Mutations at the interface of a nanobody and a DUF5655 protein

The target was a DUF5655 domain-containing protein from Eubacteriales: MSIEELMFFQGMPQMLPIYTTLLEQLTRRHPDITVKVSKTQISLRNRYVFAAVSLPWRKVKGWPTEYLLLTFGLSHHREHPRIVQAVEPYPNRWTHHVLLTHPNQVDQTILDWVEEAYQFALVK

The starting binder was a 122-residue nanobody (VHH): QVQLVESGGGSAQPGGSLRLSCAVSGSIRRVIAAGWFRQAPGKQRELVARIYAIGGPTNYADSVKGRFTISRDNGWNTVYLQSNSLKPEDSAVYYCNVIFDGNSPFLYDKYWGQGTQVTVSS

Modelled complex:
């Protein structure tokens, strides 16, 4: 884990264990994943960015005050109760948002979705 | 503060036309996509038309193809829906939806207007 990754969570350190759980599971399966830390997100990349995590930057009605926002990209709209928002910013490119508040929410459902996003980014 | 204000709704006769406008203000971020949705009483909100800043195909619901045209000005300050050959089944509240570029490449903001009523007499 880089210093940049640690510093990203300094404003909300209780979200760091969620990120480390997610990253550990993903990198065990795909050691080639690269990470880019920016001011507003940590992006996960193979050929392209396939997923990202971010911390709250504004209030959203109905969302908790503390969470890790998981974003992943698919070619289609996936509907599921855990997906709080889905946006099609470009034709056939859908970004999906999931709120994670505890490391145990990084479960097989989440890992399967991020795996699908990983595979989509390889061939898009 | 982002505001989307729809206008141009109202009553029309069958076969008539209405031009809906959505005024977009209050953001320093770039619009990357916009759309019009509608909701009739007792029905779910449905996509009517969508347009993207990068180009590519505009999307229309099958029920409005050939009759409705989505467009926008060059600056994306206004998004339009030209609604021709109106039918009673087009009666609904029409909502503008705009997607802004977010704080980062993968994080987008989506906003809705308050809606404008379109009523086509039967």
């Amino acid at each position: 884990m880089s210093i940049e990754e640690l510093m990203f969570f300094q404003g909300m350190p209780q979200m760091l264990p969620i990120y480390t759980t997610l990253l550990e599971q993903l990198t065990r399966r795909h050691p080639d994943i690269t990470v880019k830390v920016s001011k507003t997100q940590i992006s996960l990349r193979n050929r392209y960015v396939f997923a990202a995590v971010s911390l709250p930057w504004r209030k959203v009605k109905g969302w908790p005050t503390e969470y890790l926002l998981l974003t992943f990209g698919l070619s289609h709209h996936r509907e599921h109760p855990r997906i709080v928002q889905a946006v099609e910013p470009y034709p056939n490119r859908w970004t999906h948002h999931v709120l994670l508040t505890h490391p145990n929410q990084v479960d097989q459902t989440i890992l399967d979705w991020v795996e699908e996003a990983y595979q989509f980014a390889l061939v898009k | 503060q982002v505001q989307l204000v729809e206008s141009g709704g109202g009553s029309a006769q069958p076969g008539g036309s209405l031009r809906l406008s959505c005024a977009v203000s209050g953001s320093i971020r770039r619009v990357i996509a916009a759309g019009w949705f509608r909701q009739a009483p007792g029905k779910q909100r449905e996509l009517v038309a969508r347009i993207y800043a990068i180009g590519g195909p505009t999307n229309y619901a099958d029920s409005v193809k050939g009759r409705f045209t989505i467009s926008r000005d060059n600056g994306w300050n206004t998004v339009y829906l030209q609604s021709n050959s109106l039918k009673p089944e087009d009666s609904a509240v029409y909502y503008c939806n705009v997607i802004f570029d977010g704080n980062s490449p993968f994080l987008y903001d989506k906003y809705w207007g308050q809606g404008t009523q379109v009523t086509v007499s039967s």

The site combined target strands, including F50 to A52, T71, V87 and T95, with loops carrying T40 and Q41, W57 and R58, and E88 to P91. The binder's CDR2 faced the last of these loops, while CDR3 lay across the strands and reached the other two. Numbering is sequential along each chain and follows no antibody scheme. All structures and binding outcomes were computed, not measured. Each candidate was made from the best binder so far, called the parent sequence.

Candidate 1 carried S104T, F106A and L107F, and its binding was expected to fall far below that of the parent sequence. In the parent, S104 hydrogen bonded to target T40 and Q41, L107 lay against target W57, and F106 covered target V49 to A52, T71 to G73 and T95. The candidate could not be placed reliably. Removing the broadly engaged ring was a plausible cause, although its effect was not isolated.

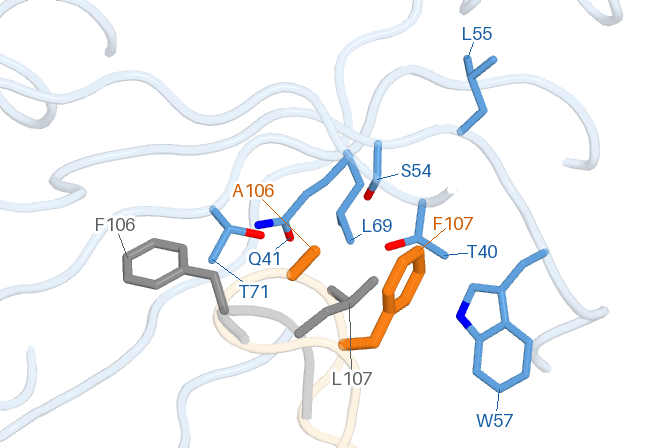
Binder mutations F106A and L107F near target Q41, W57 and T71, with old side chains in gray, new ones in orange and target residues in blue. Here and below, any dashes link polar atoms that lie close in one sampled model; the discussion ignores those that don't recur across predictions.

Candidate 2 combined Y52W, F106M and Y108I, and its interface was predicted to be much less stable. Binder Y52 had hydrogen bonded to target E88 and rested on P89 to P91, while binder Y108 had touched target P89 and T95. No dependable pose emerged, perhaps because aromatic side chains in both CDR2 and CDR3 changed shape at once.

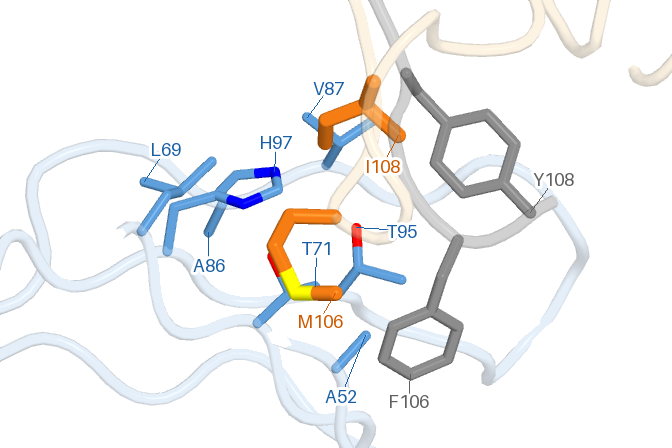
F106M and Y108I, overlaid on the parent's pose, near target A52, T71, V87 and T95.

Candidate 3, with Y52R, G55S and F106Y, lost heavily to the parent sequence on predicted affinity. Binder G55 had only grazed target P91. Arginine removed the ring facing that loop, and tyrosine added a hydroxyl to a ring in largely nonpolar surroundings. Either could have been costly, but the binding mode was too uncertain to tell.

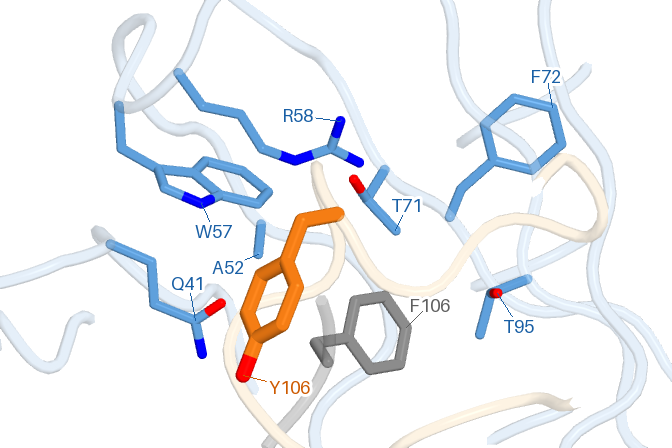
F106Y, overlaid on the parent's pose, near target Q41, A52, T71 and T95.

Candidate 4 introduced G55I and S104L, and binding was expected to decrease sharply. Leucine could not reproduce the serine hydroxyl's hydrogen bonding at target T40 and Q41, and isoleucine may have restricted a CDR2 backbone shape that glycine allowed. No reliable pose was available to test either explanation.

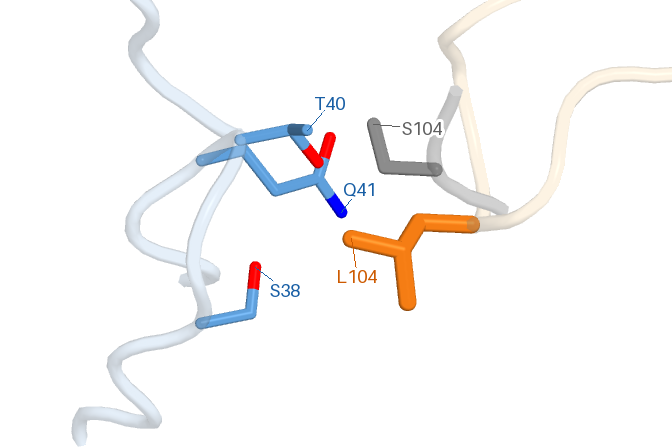
S104L beside target S38, T40 and Q41.

Candidate 5 carried I54K, S104Q and K110N, and its modelled interface was about as stable as before, so the parent sequence was kept. Binder Q104 hydrogen bonded to target S38 and T40, preserving a polar link to that loop. K54 retained little of the isoleucine's contact with target Y90, and N110 stayed on target V87 without the bond to the A86 backbone. The salt bridge from binder D109 to target R58 also disappeared, suggesting that these losses were either minor or offset.

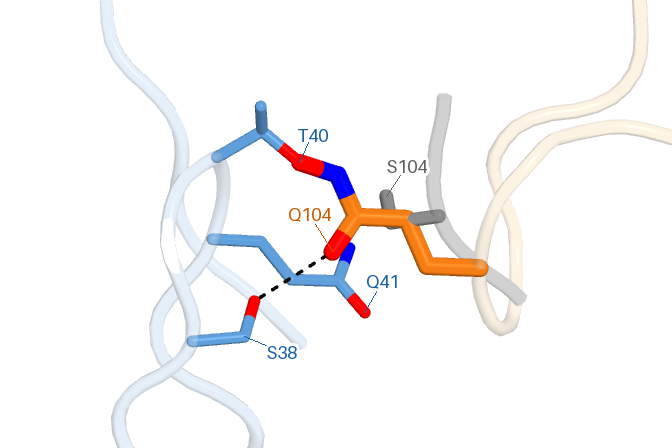
S104Q beside target S38, T40 and Q41.

Candidate 6, with I32A and K110Q, won on predicted affinity and became the parent sequence. Binder A32 still touched target P89, and binder A33 now joined it, as though the smaller side chain let CDR1 settle closer. Q110 kept the contact with target V87 but gave up the lysine's hydrogen bond to the A86 backbone, which therefore appeared dispensable.

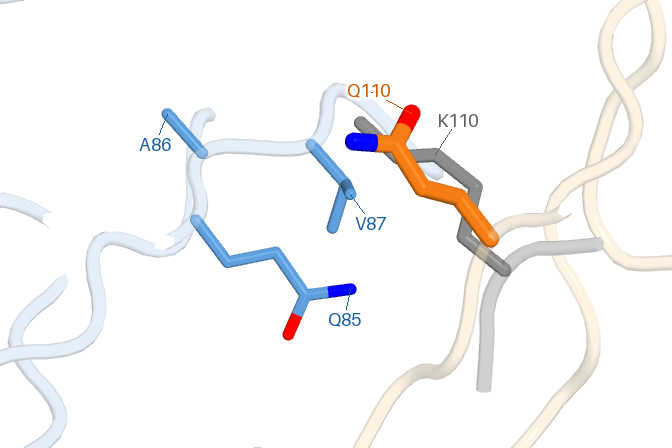
K110Q beside target Q85, A86 and V87.

Candidate 7 combined Y52N, I54D and L107E, and binding was expected to drop steeply. N52 lost the hydrogen bond to target E88 and only brushed P89 to P91, although binder D54 stayed against target Y90. E107 hydrogen bonded to target T40 but left W57. Binder R29 and P105 gained contacts, while A32 and A33 came away from target P89. Polar side chains seemed a poor exchange for packing against the target's rings.

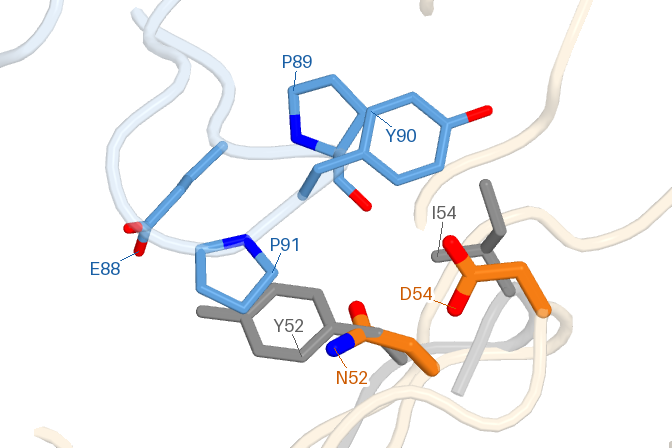
Y52N and I54D beside target E88, P89, Y90 and P91.

Candidate 8 introduced R29D, D109E and Q110Y, and its interface was predicted to be far less stable. In the parent, R29 had no persistent partner, D109 paired with target R58, and Q110 rested on target V87. Glutamate kept the charge but lengthened the reach, and tyrosine added bulk. Without a trustworthy pose, the contacts did not explain the loss.

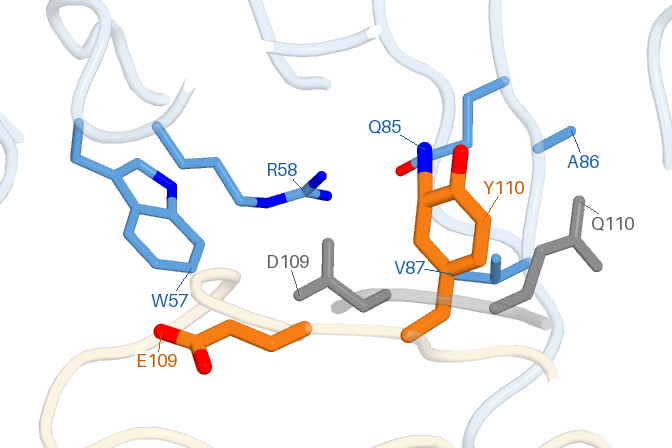
Q110Y and D109E near target W57, R58, Q85 and V87.

Candidate 9, with A32P, A33G and Y108Q, lost by a wide margin on predicted affinity. Each replaced residue had touched target P89, and binder Y108 had also reached target V87 and T95. The candidate had no well-defined placement. Altering the CDR1 backbone while removing an aromatic ring may have dismantled the nonpolar surface around the target proline.

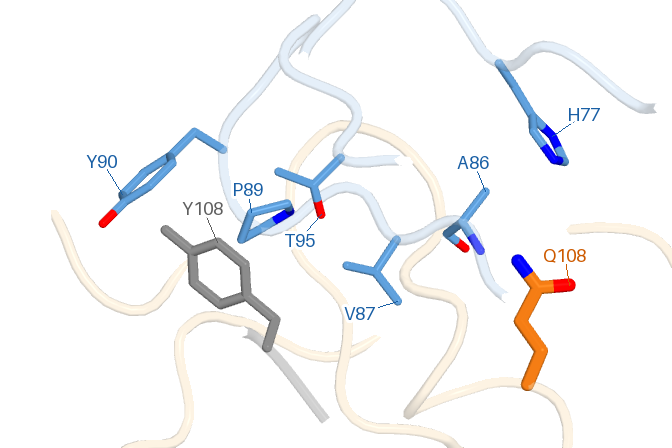
Y108Q, overlaid on the parent's pose, near target V87, P89 and T95.

Candidate 10 carried I54V, L107R and Y108F, and binding was expected to increase, so it became the parent sequence. V54 preserved the contact with target Y90. Where L107 had rested on target T40 and W57, arginine lay along W57 and L69 and hydrogen bonded to target S54, Y67 and the L55 backbone, using both its aliphatic stem and its polar tip. F108 kept the tyrosine's packing, added target Y90, and bonded through its backbone to target Q85 and H97. Together these gains apparently outweighed the approach of binder R29 to the like charge of target R58.

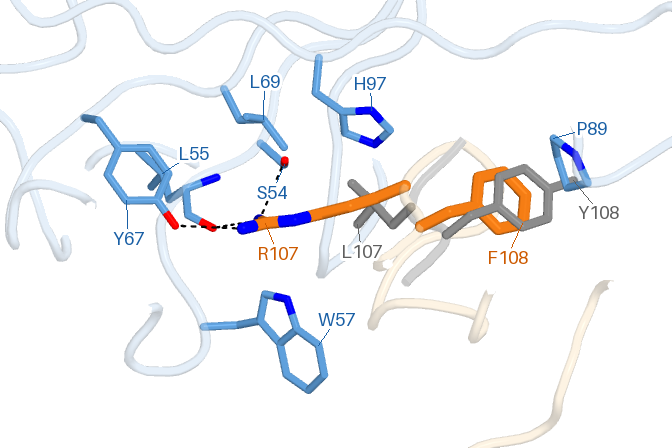
Y108F and L107R among target S54, W57, Y67, P89 and H97.

Candidate 11 combined Y52R and R107K, and its modelled interface was much less stable. No reliable pose was found. Lysine kept the charge at binder position 107 but lacked the branched head suited to bridging target S54, L55 and Y67. The loss could equally have come from removing the binder's Y52 ring from target E88 to P91.

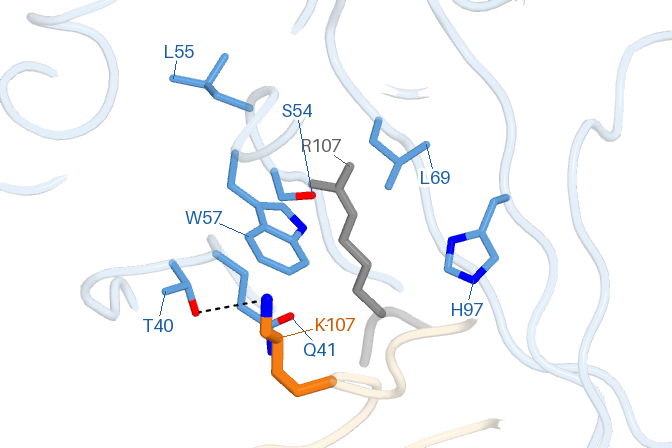
R107K near target S54, L55, W57 and L69.

Candidate 12, with G55E, I99F and N103Q, fell far behind the parent sequence on predicted affinity. Binder I99 had fitted against target V87 to P89, and binder N103 had touched target W57 and bonded through its backbone to T40. Phenylalanine may have crowded the first site, or CDR2 may have needed its glycine, but the complex was too uncertain to distinguish these causes.

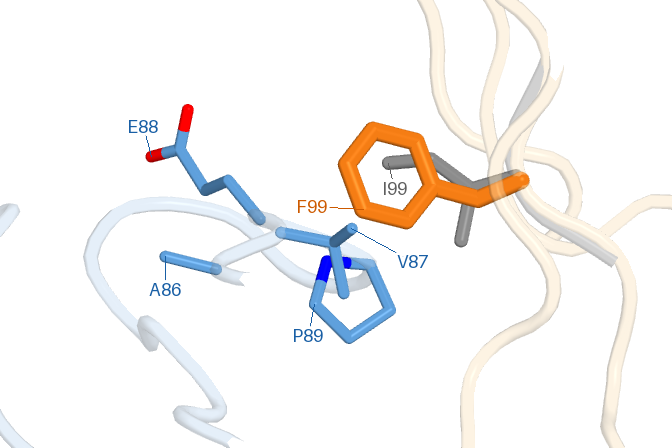
I99F, overlaid on the parent's pose, beside target V87, E88 and P89.

Candidate 13 introduced R29W, S104G and R107M, and binding was expected to increase, making it the parent sequence. W29 kept the contact with target W57 while removing a positive charge near R58. G104 gave up hydrogen bonding to target T40, and M107 traded the arginine's polar network for packing on target T40, Q41 and W57. Binder N103 disengaged, but P105 gained target V49, and binder F106 gained target G73 and T95. Better packing and reduced repulsion plausibly compensated for the lost bonds.

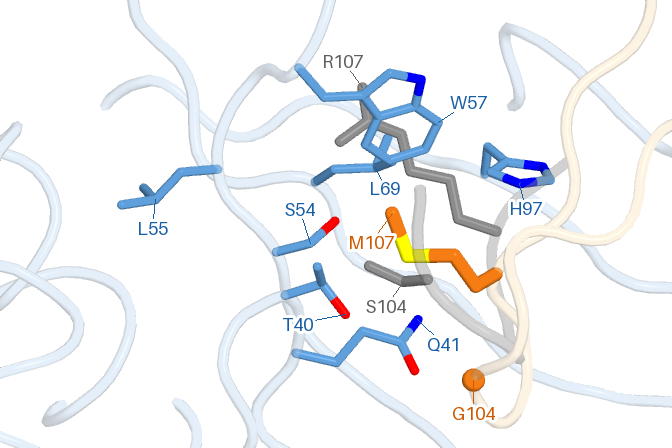
R107M and S104G near target T40, Q41 and W57.

Candidate 14 carried W29K and F108Y, and its interface was predicted to be far less stable. K29 scarcely reached target W57 and restored a positive charge to that region. Y108 touched target V87 in place of Y90. Hydrogen bonds from the binder's F106 backbone to target Q41 and from binder D109 to target W57 also vanished. Because earlier parents had accommodated Y108, the lysine was a reasonable but unproven suspect.

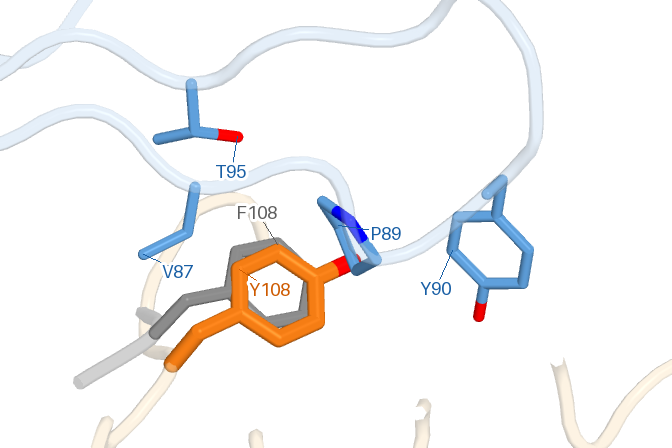
F108Y among target V87, P89, Y90 and T95.

Candidate 15, with Y52M, F106L and F108Y, lost heavily on computed affinity. M52 stayed on target Y90 and P91 but lost E88 and P89. L106 reached only part of the phenylalanine's footprint, touching target F72 but missing A52, G73, T95 and the bond to Q41. Binder Y108 lost target Y90. Hydrophobic character alone seemed not to replace the rings at binder positions 52 and 106.

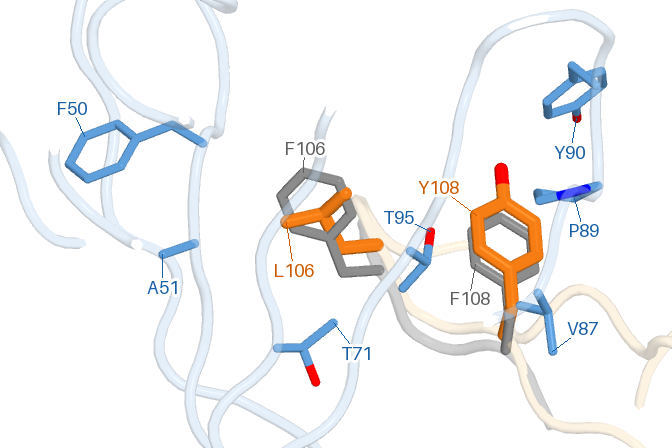
F106L and F108Y near target F50, T71, P89 and T95.

Candidate 16 combined Y52N, F106L and F108I, and binding was expected to decrease greatly. The parent's rings had covered the target strands and the loop from E88 to P91. Smaller side chains probably could not fill that space, though no credible pose showed where they went.

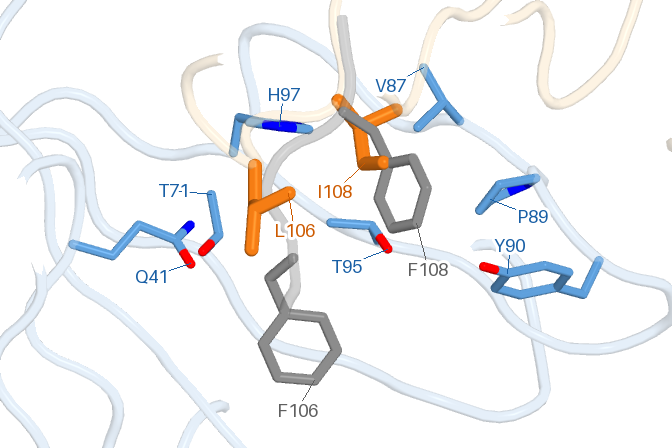
F106L and F108I, overlaid on the parent's pose, near target Q41, T71, P89 and T95.

Candidate 17 introduced R50Y, G104H and Q110H, and its modelled interface was much less stable. Tyrosine could not preserve the salt bridge from binder R50 to target E88. The histidines put rings where glycine had skimmed target Q41 and glutamine had lain on Q85 and V87. Placement was uncertain, leaving both lost charge pairing and crowding as possible causes.

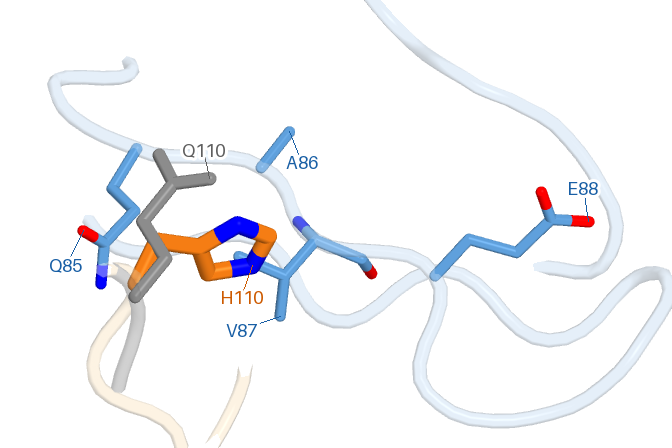
Q110H, overlaid on the parent's pose, beside target Q85, V87 and E88.

Candidate 18, with F106R and Y111A, lost to the parent sequence on predicted affinity. R106 kept only a glancing contact with target V49, consistent with a charged group avoiding a largely nonpolar patch. A111 lost the tyrosine's hydrogen bond and packing with target R58, and binder W29 left target W57. The contacts did not explain why this decline was milder than those of other candidates lacking F106.

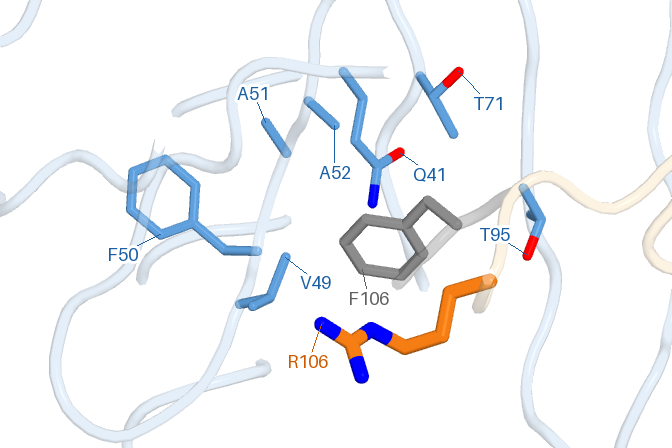
F106R near target V49, F50, A51, A52 and T71.

Candidate 13 was the best design overall, with a confidently modelled interface and far better predicted binding than the start. It carried R29W, I32A, I54V, S104G, L107M, Y108F and K110Q.

Its sequence was: QVQLVESGGGSAQPGGSLRLSCAVSGSIWRVAAAGWFRQAPGKQRELVARIYAVGGPTNYADSVKGRFTISRDNGWNTVYLQSNSLKPEDSAVYYCNVIFDGNGPFMFDQYWGQGTQVTVSS

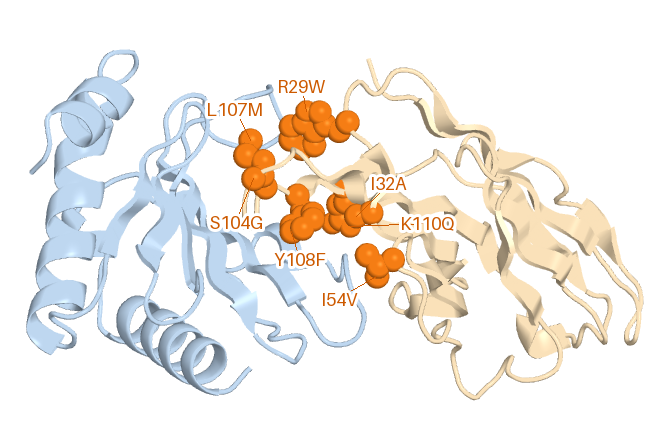
The whole final complex, with the target in pale blue, the binder in pale orange and side chains that differ from the start as orange spheres.

The predictions favored a binder built around aromatic side chains: F106 on the target patch formed by V49 to A52, T71, G73 and T95; Y52 along target E88 to P91, supplying both a ring and a hydrogen bond; and F108 against target P89, Y90 and T95. Compact nonpolar binder residues A32, A33, V54 and I99 completed the packing around target P89 and Y90. Binder R50 and D109 supplied opposite charges for target E88 and R58, respectively, and binder Y111 also engaged that arginine.

Near target W57, the predictions favored tryptophan at binder position 29 and a long side chain able to pack at 107, either methionine or arginine. Position 104 accommodated serine, glutamine or glycine, and glutamine served at 110. Changes to avoid included replacing binder Y52, F106 or G55, removing the ring at 108, and adding rings at 99 or 110. All of these were tested alongside other mutations, so their individual costs remained inferences.